# Tuning a minibinder against ribosomal protein bL9

The target, large ribosomal subunit protein bL9 from Armatimonadota: MKVIMQQDVVKVGREGDVITVADGFFRNYLFPRSLAVAATASSLRVIERRRAVEEKKADELKAQAEKDAETLNEKTVTIVARVGSSDRLYGSITADDIATAVQSAHGVTVDKRKIQMTDQIKSLGTYTVGLKLHRDITVPITVEVTKGA

The starting binder, 67 residues long: SREEVARLIGEFPPELMEPAMLERLARVLGQPVDAVIRMIAQGRPDTPAAEAGMRRVLLELRRRRAQ

A model of the two together, with the target as the first chain:
């Protein structure tokens, strides 16, 4: 019988798959555990509608990330830091510091775990970091580390 | 028979899908766990040798439940 998977089941199917299984496997394993439902014409229409909604949401998230990338493209954020001798920082600039600066300066929220730093920032100067706004969208920004006025 | 094994597979999917049982069936049948899961989900053994091995395990399960 055809069933629509409601959750991932290892080596059987992933959520949203329409697969063929034995009636006993559906009746005695998948259905009692809410892992699948019978693939009726109405159930298939519900699944297709849900997939279309999810696809539209994914497209909208990507479009927003593209808009954020345009806002941030070639932009600069300034981080004021305390320095010791020779313009070296007492610590390093963290991804959290950069995320806060981007939000404050440009109104774009960036997950600090998605900030790509090649090296630790331990001195005053100008640095380029990547902001991963979406799986397929990474934008470079300039981070200016200064001791302020 | 193939029909008897298919019926027994359909009666015991929770027991057959337990990790320890899947590993046991893989050893008994000489096949990877993925193939065992496919046979359980489709309700049929892939070969006559798999049918014989599955029948032995399934009859043991039925006997234990009856006791």
């Amino acid at each position: 019988m055809k069933v629509i998977m409601q959750q991932d089941v290892v080596k059987v199917g992933r959520e949203g798959d329409v697969i063929t299984v034995a009636d006993g496997f559906f009746r005695n394993y998948l259905f009692p555990r809410s892992l699948a439902v019978a693939a009726t014409a109405s159930s298939l229409r519900v699944i297709e509608r849900r997939r279309a909604v999810e696809e539209k949401k994914a497209d909208e998230l990507k479009a927003q990330a593209e808009k954020d990338a345009e806002t941030l493209n070639e932009k600069t954020v300034t981080i004021v830091a305390r320095v010791g001798s020779s313009d070296r920082l007492y610590g390093s600039i963290t991804a959290d510091d950069i995320a806060t600066a981007v939000q404050s300066a440009h109104g774009v929220t960036v997950d600090k775990r998605k900030i790509q730093m090649t090296d630790q920032i331990k001195s005053l100067g100008t640095y380029t970091v990547g902001l991963k706004l979406h799986r397929d969208i990474t934008v470079p920004i300039t981070v200016e580390v200064t001791k302020g006025a | 028979s193939r029909e008897e094994v298919a019926r027994l597979i359909g009666e015991f999917p929770p027991e057959l899908m337990e990790p320890a049982m899947l590993e046991r069936l893989a050893r008994v049948l000489g096949q990877p766990v993925d193939a065992v899961i496919r046979m359980i989900a489709q309700g049929r053994p892939d070969t006559p040798a798999a049918e014989a091995g599955m029948r032995r395990v399934l009859l043991e399960l039925r006997r234990r439940r009856a006791q």

The site on the target combined helical residues G24, F25, N28 and Y29, strand residues T20 and V21, and loop residues V10, K11, V12, A22 and R33. All structures and binding outcomes described here were computed by a predictive model, and none was measured at the bench.

The binder met this surface with two helices. In helix 1, G10, P13, P14 and M17 faced the target's F25, N28, Y29 and R33. In helix 3, D34 and I37 lay against target K11, I40 and A41 against target F25, and Q42 beside target T20. Each candidate was built on the best design so far, called the current lead, and compared with it.

## Helices 1 and 3 around the target's F25

The first candidate, E11->H + D34->P + A41->Y, was predicted to bind far more weakly. Binder E11 had only grazed target N28, but D34 had formed a salt bridge with target K11, and A41 had rested on target F25 while making a backbone hydrogen bond to target A22. The variant could not be placed with confidence. Proline can disturb a helix, and tyrosine may not fit where two backbones approach so closely, but the three swaps could not be judged separately.

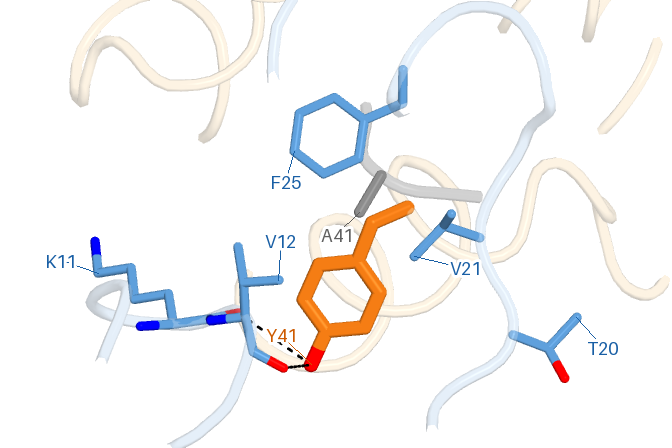
A41->Y near target K11, V12, T20, V21 and F25, with the old side chain gray, the new one orange and target residues blue. Only one of the repeated predictions is pictured each time, with dashes for its possible hydrogen bonds; a bond that most other predictions lack is treated as absent in the text.

With P14->N + M17->Q + I37->F, predicted affinity fell sharply. The original residues had supplied nonpolar packing: P14 against target R33, M17 against target F25 and Y29, and I37 against target K11. No reliable binding mode emerged. Two of those surfaces had become polar and the third bulkier, any of which might have spoiled the fit.

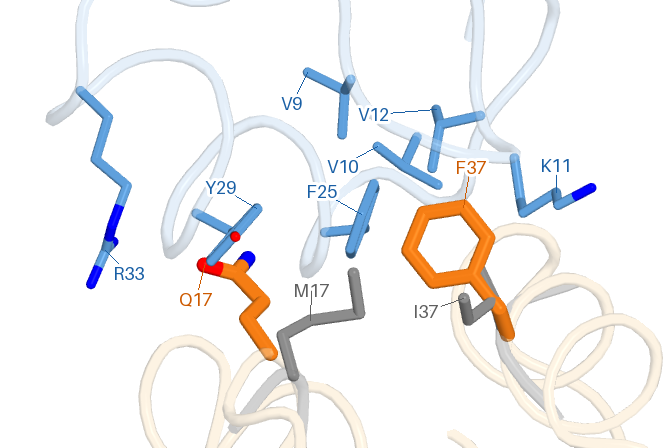
M17->Q and I37->F, overlaid on the earlier design's pose, near target K11, F25, Y29 and R33.

P13->Q alone caused a large predicted loss. The compact proline ring had nestled against target F25, N28 and Y29, whereas the glutamine variant had no trustworthy pose. A longer side chain ending in an amide was probably hard to accommodate so near the two aromatic rings.

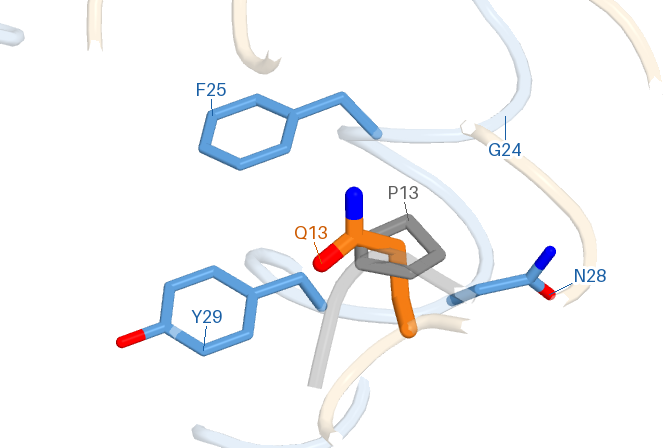
P13->Q beside target G24, F25, N28 and Y29.

Predicted binding was also much weaker for E11->T + I40->Y + A41->I. Binder I40 and A41 had both leaned on target F25, while E11 had only skimmed target N28. After the swaps, the complex was too uncertain to interpret. Enlarging two neighbors at once could have crowded F25 and pushed the binder's backbone away from target A22.

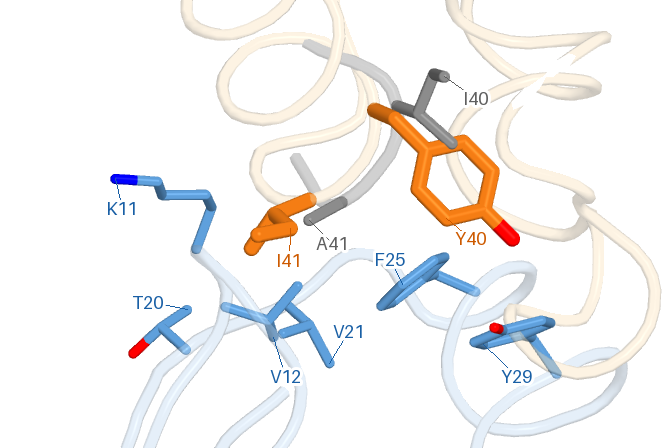
A41->I and I40->Y, overlaid on the earlier design's pose, near target V12, T20, V21, F25 and Y29.

For P13->D + M17->Q + Q42->S, predicted affinity decreased steeply. P13 and M17 had covered target F25 and Y29, and Q42 had hydrogen-bonded to the backbone of target T20. The model found no convincing arrangement for the variant. Burying a carboxylate or an amide without a partner is costly, which offered a plausible explanation, though no single swap could be blamed.

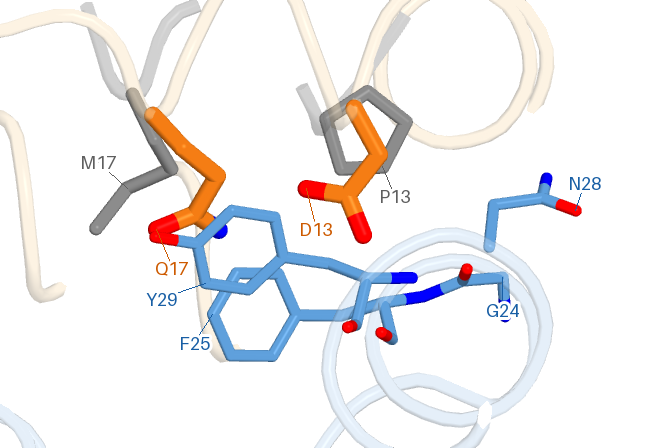
P13->D and M17->Q, overlaid on the earlier design's pose, beside target G24, F25, N28 and Y29.

I40->R, a single swap, made predicted binding far weaker. Isoleucine had pressed its branched hydrocarbon against target F25, and with arginine the pose became unreliable. Arginine can pair with an aromatic ring, but that requires room and suitable geometry. Together with the earlier candidate carrying tyrosine here, the result suggested a preference for a nonpolar side chain of moderate size.

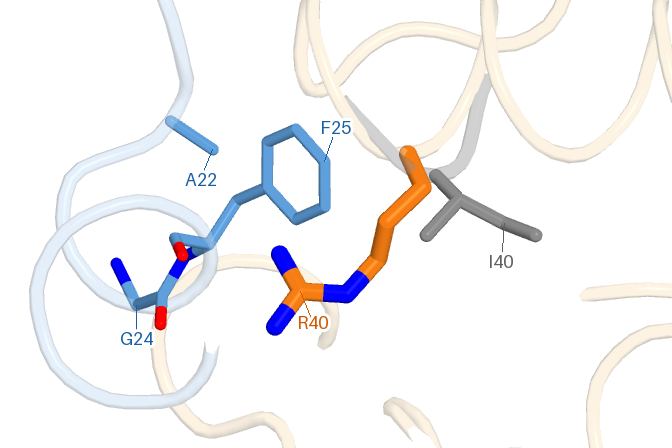
I40->R near target A22, G24 and F25.

## Helix 3, the target's T20 and K11, and helix 4

Q42->M left predicted affinity essentially unchanged. Glutamine's hydrogen bond to the backbone of target T20 gave way to light contact between methionine and target T20 and A22. That bond therefore seemed dispensable, perhaps because an amide at the rim of an interface bonds almost as well to water. The current lead kept Q42.

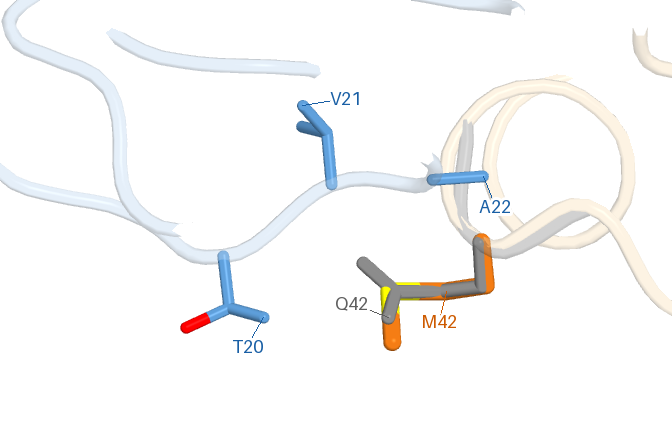
Q42->M beside target T20, V21 and A22.

The combination D34->L + I37->Y + Q42->R brought a large predicted loss. D34 and I37 had both lain against target K11, with D34 also pairing with its charge, and Q42 had reached the backbone of target T20. The variant gave no dependable pose. It had removed a negative charge, added a positive one and put a large ring beside the lysine, so poorer electrostatics and crowding were both possible causes.

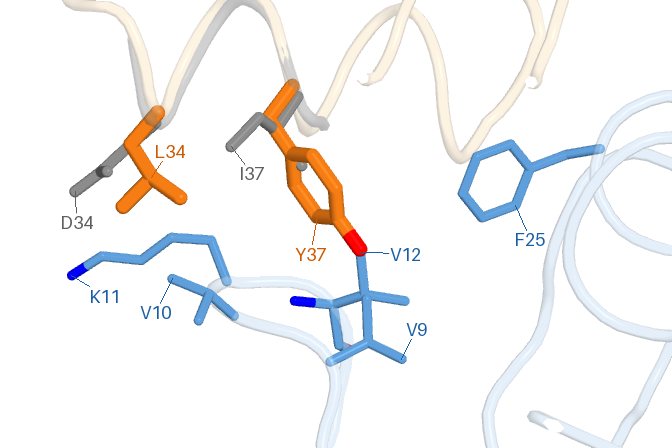
I37->Y and D34->L, overlaid on the earlier design's pose, near target V10, K11, V12 and F25.

Predicted affinity rose with R38->Q + A49->E + A50->D. Binder R38 had made no consistent contact, while Q38 hydrogen-bonded to the backbone of target K11. Positions 49 and 50, in helix 4, had no stable contact with the target before or after. The new bond was an appealing explanation, but all three swaps also made the binder more negative, which could suit a site bearing K11 and R33. Their contributions were not separated, and all three were carried forward in the new lead.

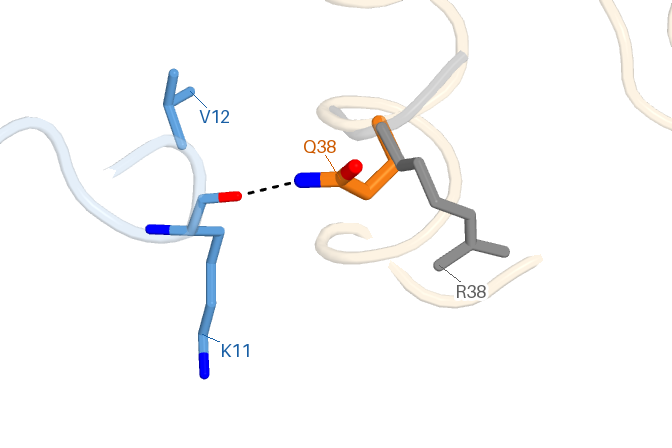
R38->Q next to target K11 and V12.

On that lead, D34->S weakened predicted binding. Serine still lay against target K11, but it could not form the salt bridge that aspartate had made. The charge pair appeared to be contributing in this background, and D34 stayed.

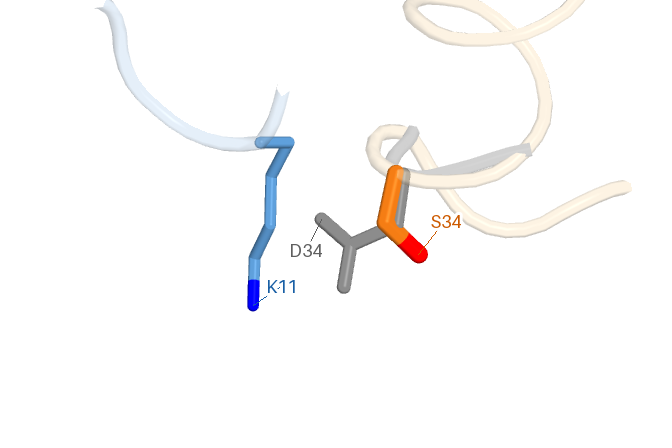
D34->S beside target K11.

L59->M made no appreciable difference to predicted affinity. Neither leucine nor methionine at this helix 4 position had a lasting contact with the target. Exchanging similar nonpolar residues away from the interface would be expected to do little, and the swap was not kept.

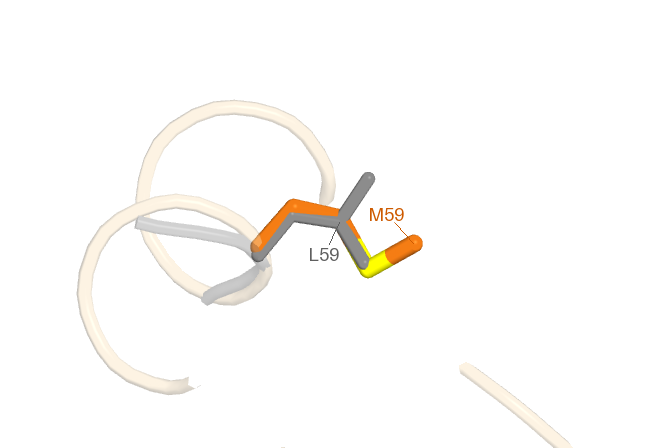
L59->M, with no target residue close enough to be drawn.

## The helix 1 prolines and the contacts with target K11

Predicted affinity decreased with P14->L. In the current lead, P14 sat against target N28 and R33, whereas leucine kept R33 and traded N28 for Y29. Reaching an aromatic ring evidently did not make up for what was given away. Proline's compact shape, or its restraint on the backbone, may have suited this spot better.

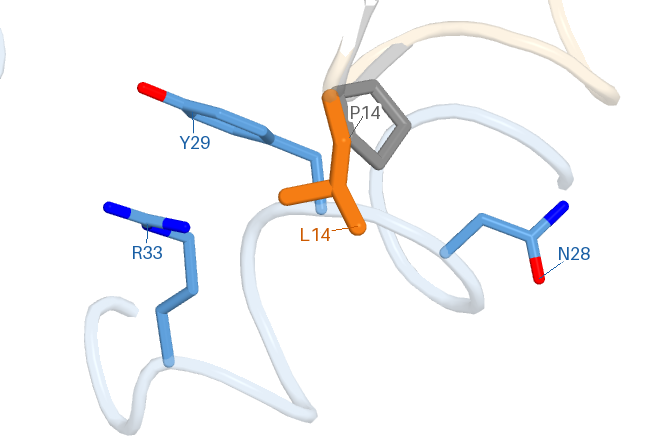
P14->L among target N28, Y29 and R33.

P14->F + I37->V + Q38->R produced a large predicted loss. Phenylalanine added target Y29 to the N28 and R33 contacts that proline had made, and valine still met target K11. However, restoring arginine at 38 removed the hydrogen bond to the backbone of target K11, and binder P13 lost its contact with target F25. The large ring may have nudged helix 1 out of place, although the other swaps could also have contributed. An extra contact at one position was thus a poor guide to the whole interface.

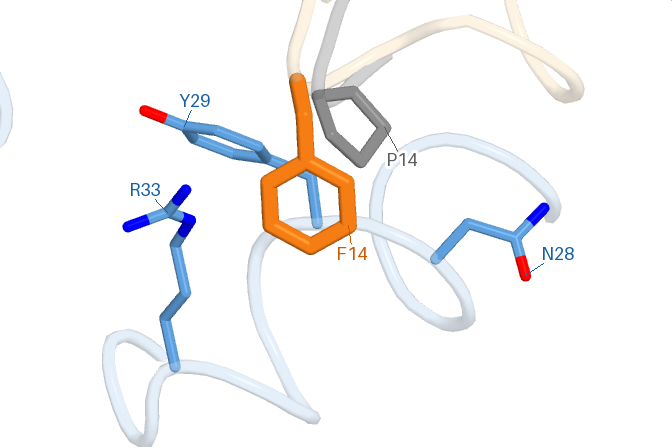
P14->F among target N28, Y29 and R33.

With D34->L alone, predicted binding was weaker. Leucine kept the packing against target K11 but lacked the salt bridge. Binder Q38 also lost its hydrogen bond to that lysine's backbone and merely rested against the residue. The swap had cost two polar interactions, one of them at an unchanged position, which probably explained the decrease.

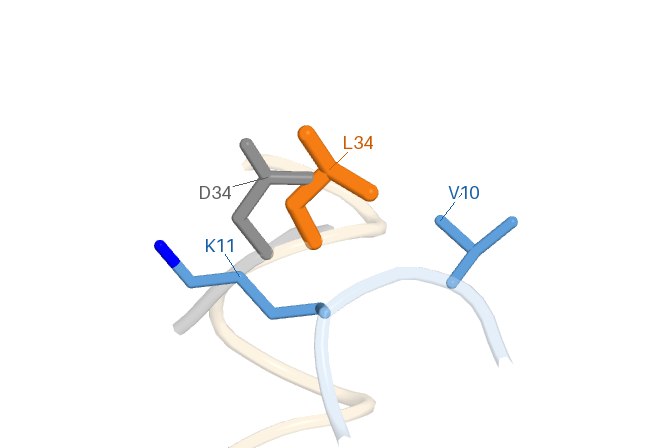
D34->L beside target V10 and K11.

P13->A increased predicted affinity. Proline had touched target F25, N28 and Y29, while alanine retained only F25, so the contacts alone did not explain the gain. Alanine favors helices and takes up little space, and it may have eased strain or let the surfaces settle together. A shortage of room would also fit the large predicted losses with glutamine and, among other swaps, aspartate. This candidate became the current lead.

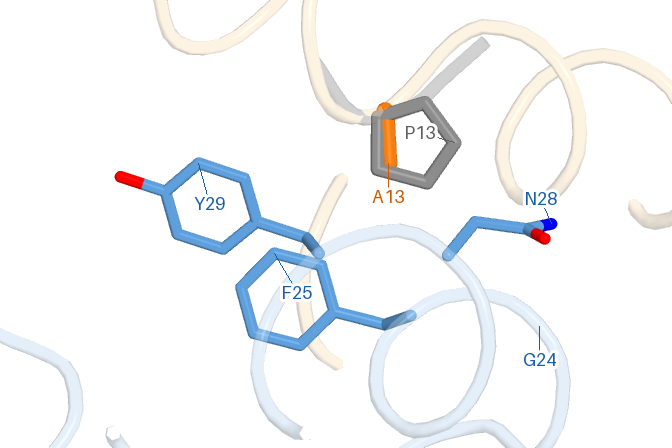
P13->A beside target G24, F25, N28 and Y29.

When D34->S was tried again, now with A13 in place, predicted affinity held about level. As before, serine stayed against target K11 and the salt bridge disappeared. The contacts did not reveal why the same swap cost less this time. The charge pair's value seemed to depend on the rest of the design, and the lead retained D34.

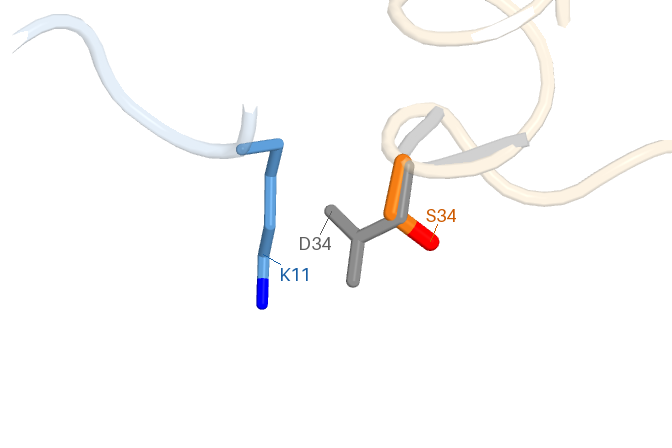
D34->S next to target K11.

## The interface edges at target N28 and A22

Predicted affinity fell a long way with E11->Q + M17->P + G43->L. Binder E11 had brushed target N28, loop residue G43 had brushed target A22, and M17 had lain across target F25 and Y29. The variant yielded no credible pose. Proline at 17 could have bent helix 1 while removing methionine's reach, and leucine at 43 could have blocked a backbone turn that glycine allowed. Neither possibility was tested alone.

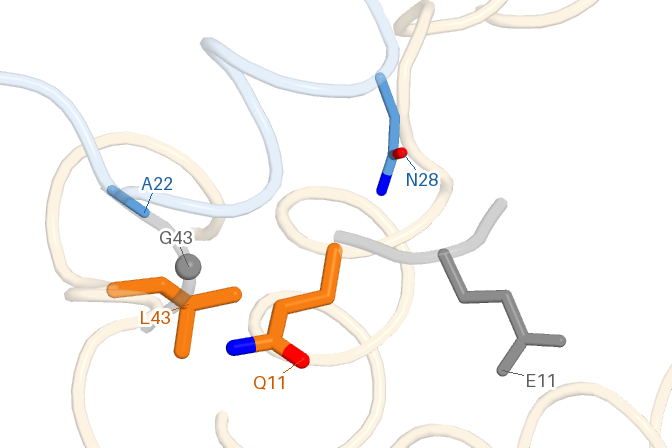
G43->L and E11->Q, overlaid on the earlier design's pose, near target A22 and N28.

E11->I was neutral for predicted binding. Isoleucine, like glutamate, made only glancing contact with target N28. Tolerance of such different chemistry suggested that this position contributed little, and that the large predicted losses in earlier candidates altering it came mainly from their other swaps. The current lead was unchanged.

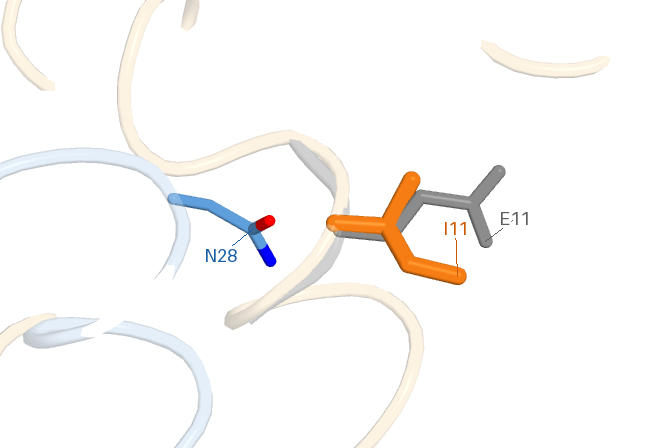
E11->I near target N28.

For P14->I + D34->R + Q38->L, predicted binding was weaker. Proline's packing on target N28 and R33 loosened into faint isoleucine contacts with N28, Y29 and R33. Arginine at 34 still lay against target K11, but like charges now replaced the salt bridge. Leucine at 38 only skimmed that lysine and could not replace glutamine's hydrogen bond. Each change was a plausible contributor, and none was carried forward.

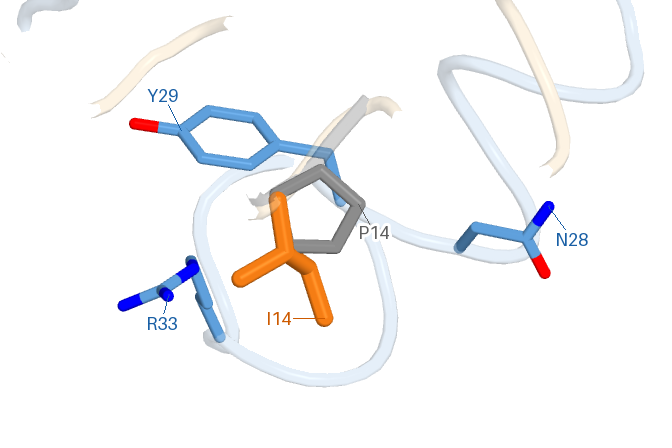
P14->I near target N28, Y29 and R33.

## What the target wants from a binder

The best design carried P13->A + R38->Q + A49->E + A50->D. Its predicted binding was far stronger than that of the starting binder, and its interface was modelled with confidence.

The final sequence: SREEVARLIGEFAPELMEPAMLERLARVLGQPVDAVIQMIAQGRPDTPEDEAGMRRVLLELRRRRAQ

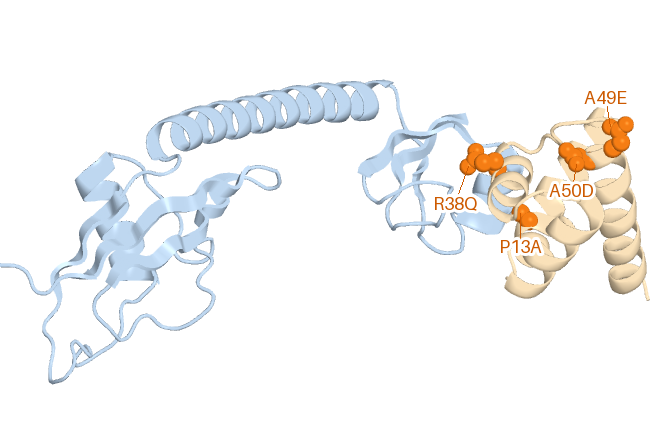
The whole final complex, with the target pale blue, the binder pale orange and the side chains that differ from the start as orange spheres.

The predictions favored a close, nonpolar fit around target F25, supplied by binder A13, M17, I40 and A41. Alanine was preferred to proline at 13, and proline to leucine at 14, beside target N28 and R33. Backbone hydrogen bonds from binder G10 to target N28 and from binder A41 to target A22 persisted in the final model. Changes at 17, 37 and 41 were tried only in combinations, so the case for keeping methionine, isoleucine and alanine there was less direct.

At target K11, the favored arrangement was packing from I37, a backbone hydrogen bond from Q38 and a salt bridge from D34, although serine matched aspartate once A13 was present. The acidic residues at 49 and 50 accompanied a predicted gain without a demonstrated role of their own. Binder positions 11, 42 and 59 each tolerated a swap without benefit.

The predictions argued against long polar or charged side chains at 13 and 40 and against enlarging 14. Less directly, they disfavored bulky residues at 37 and 41, new prolines within the contacting helices, and positive charge facing target K11.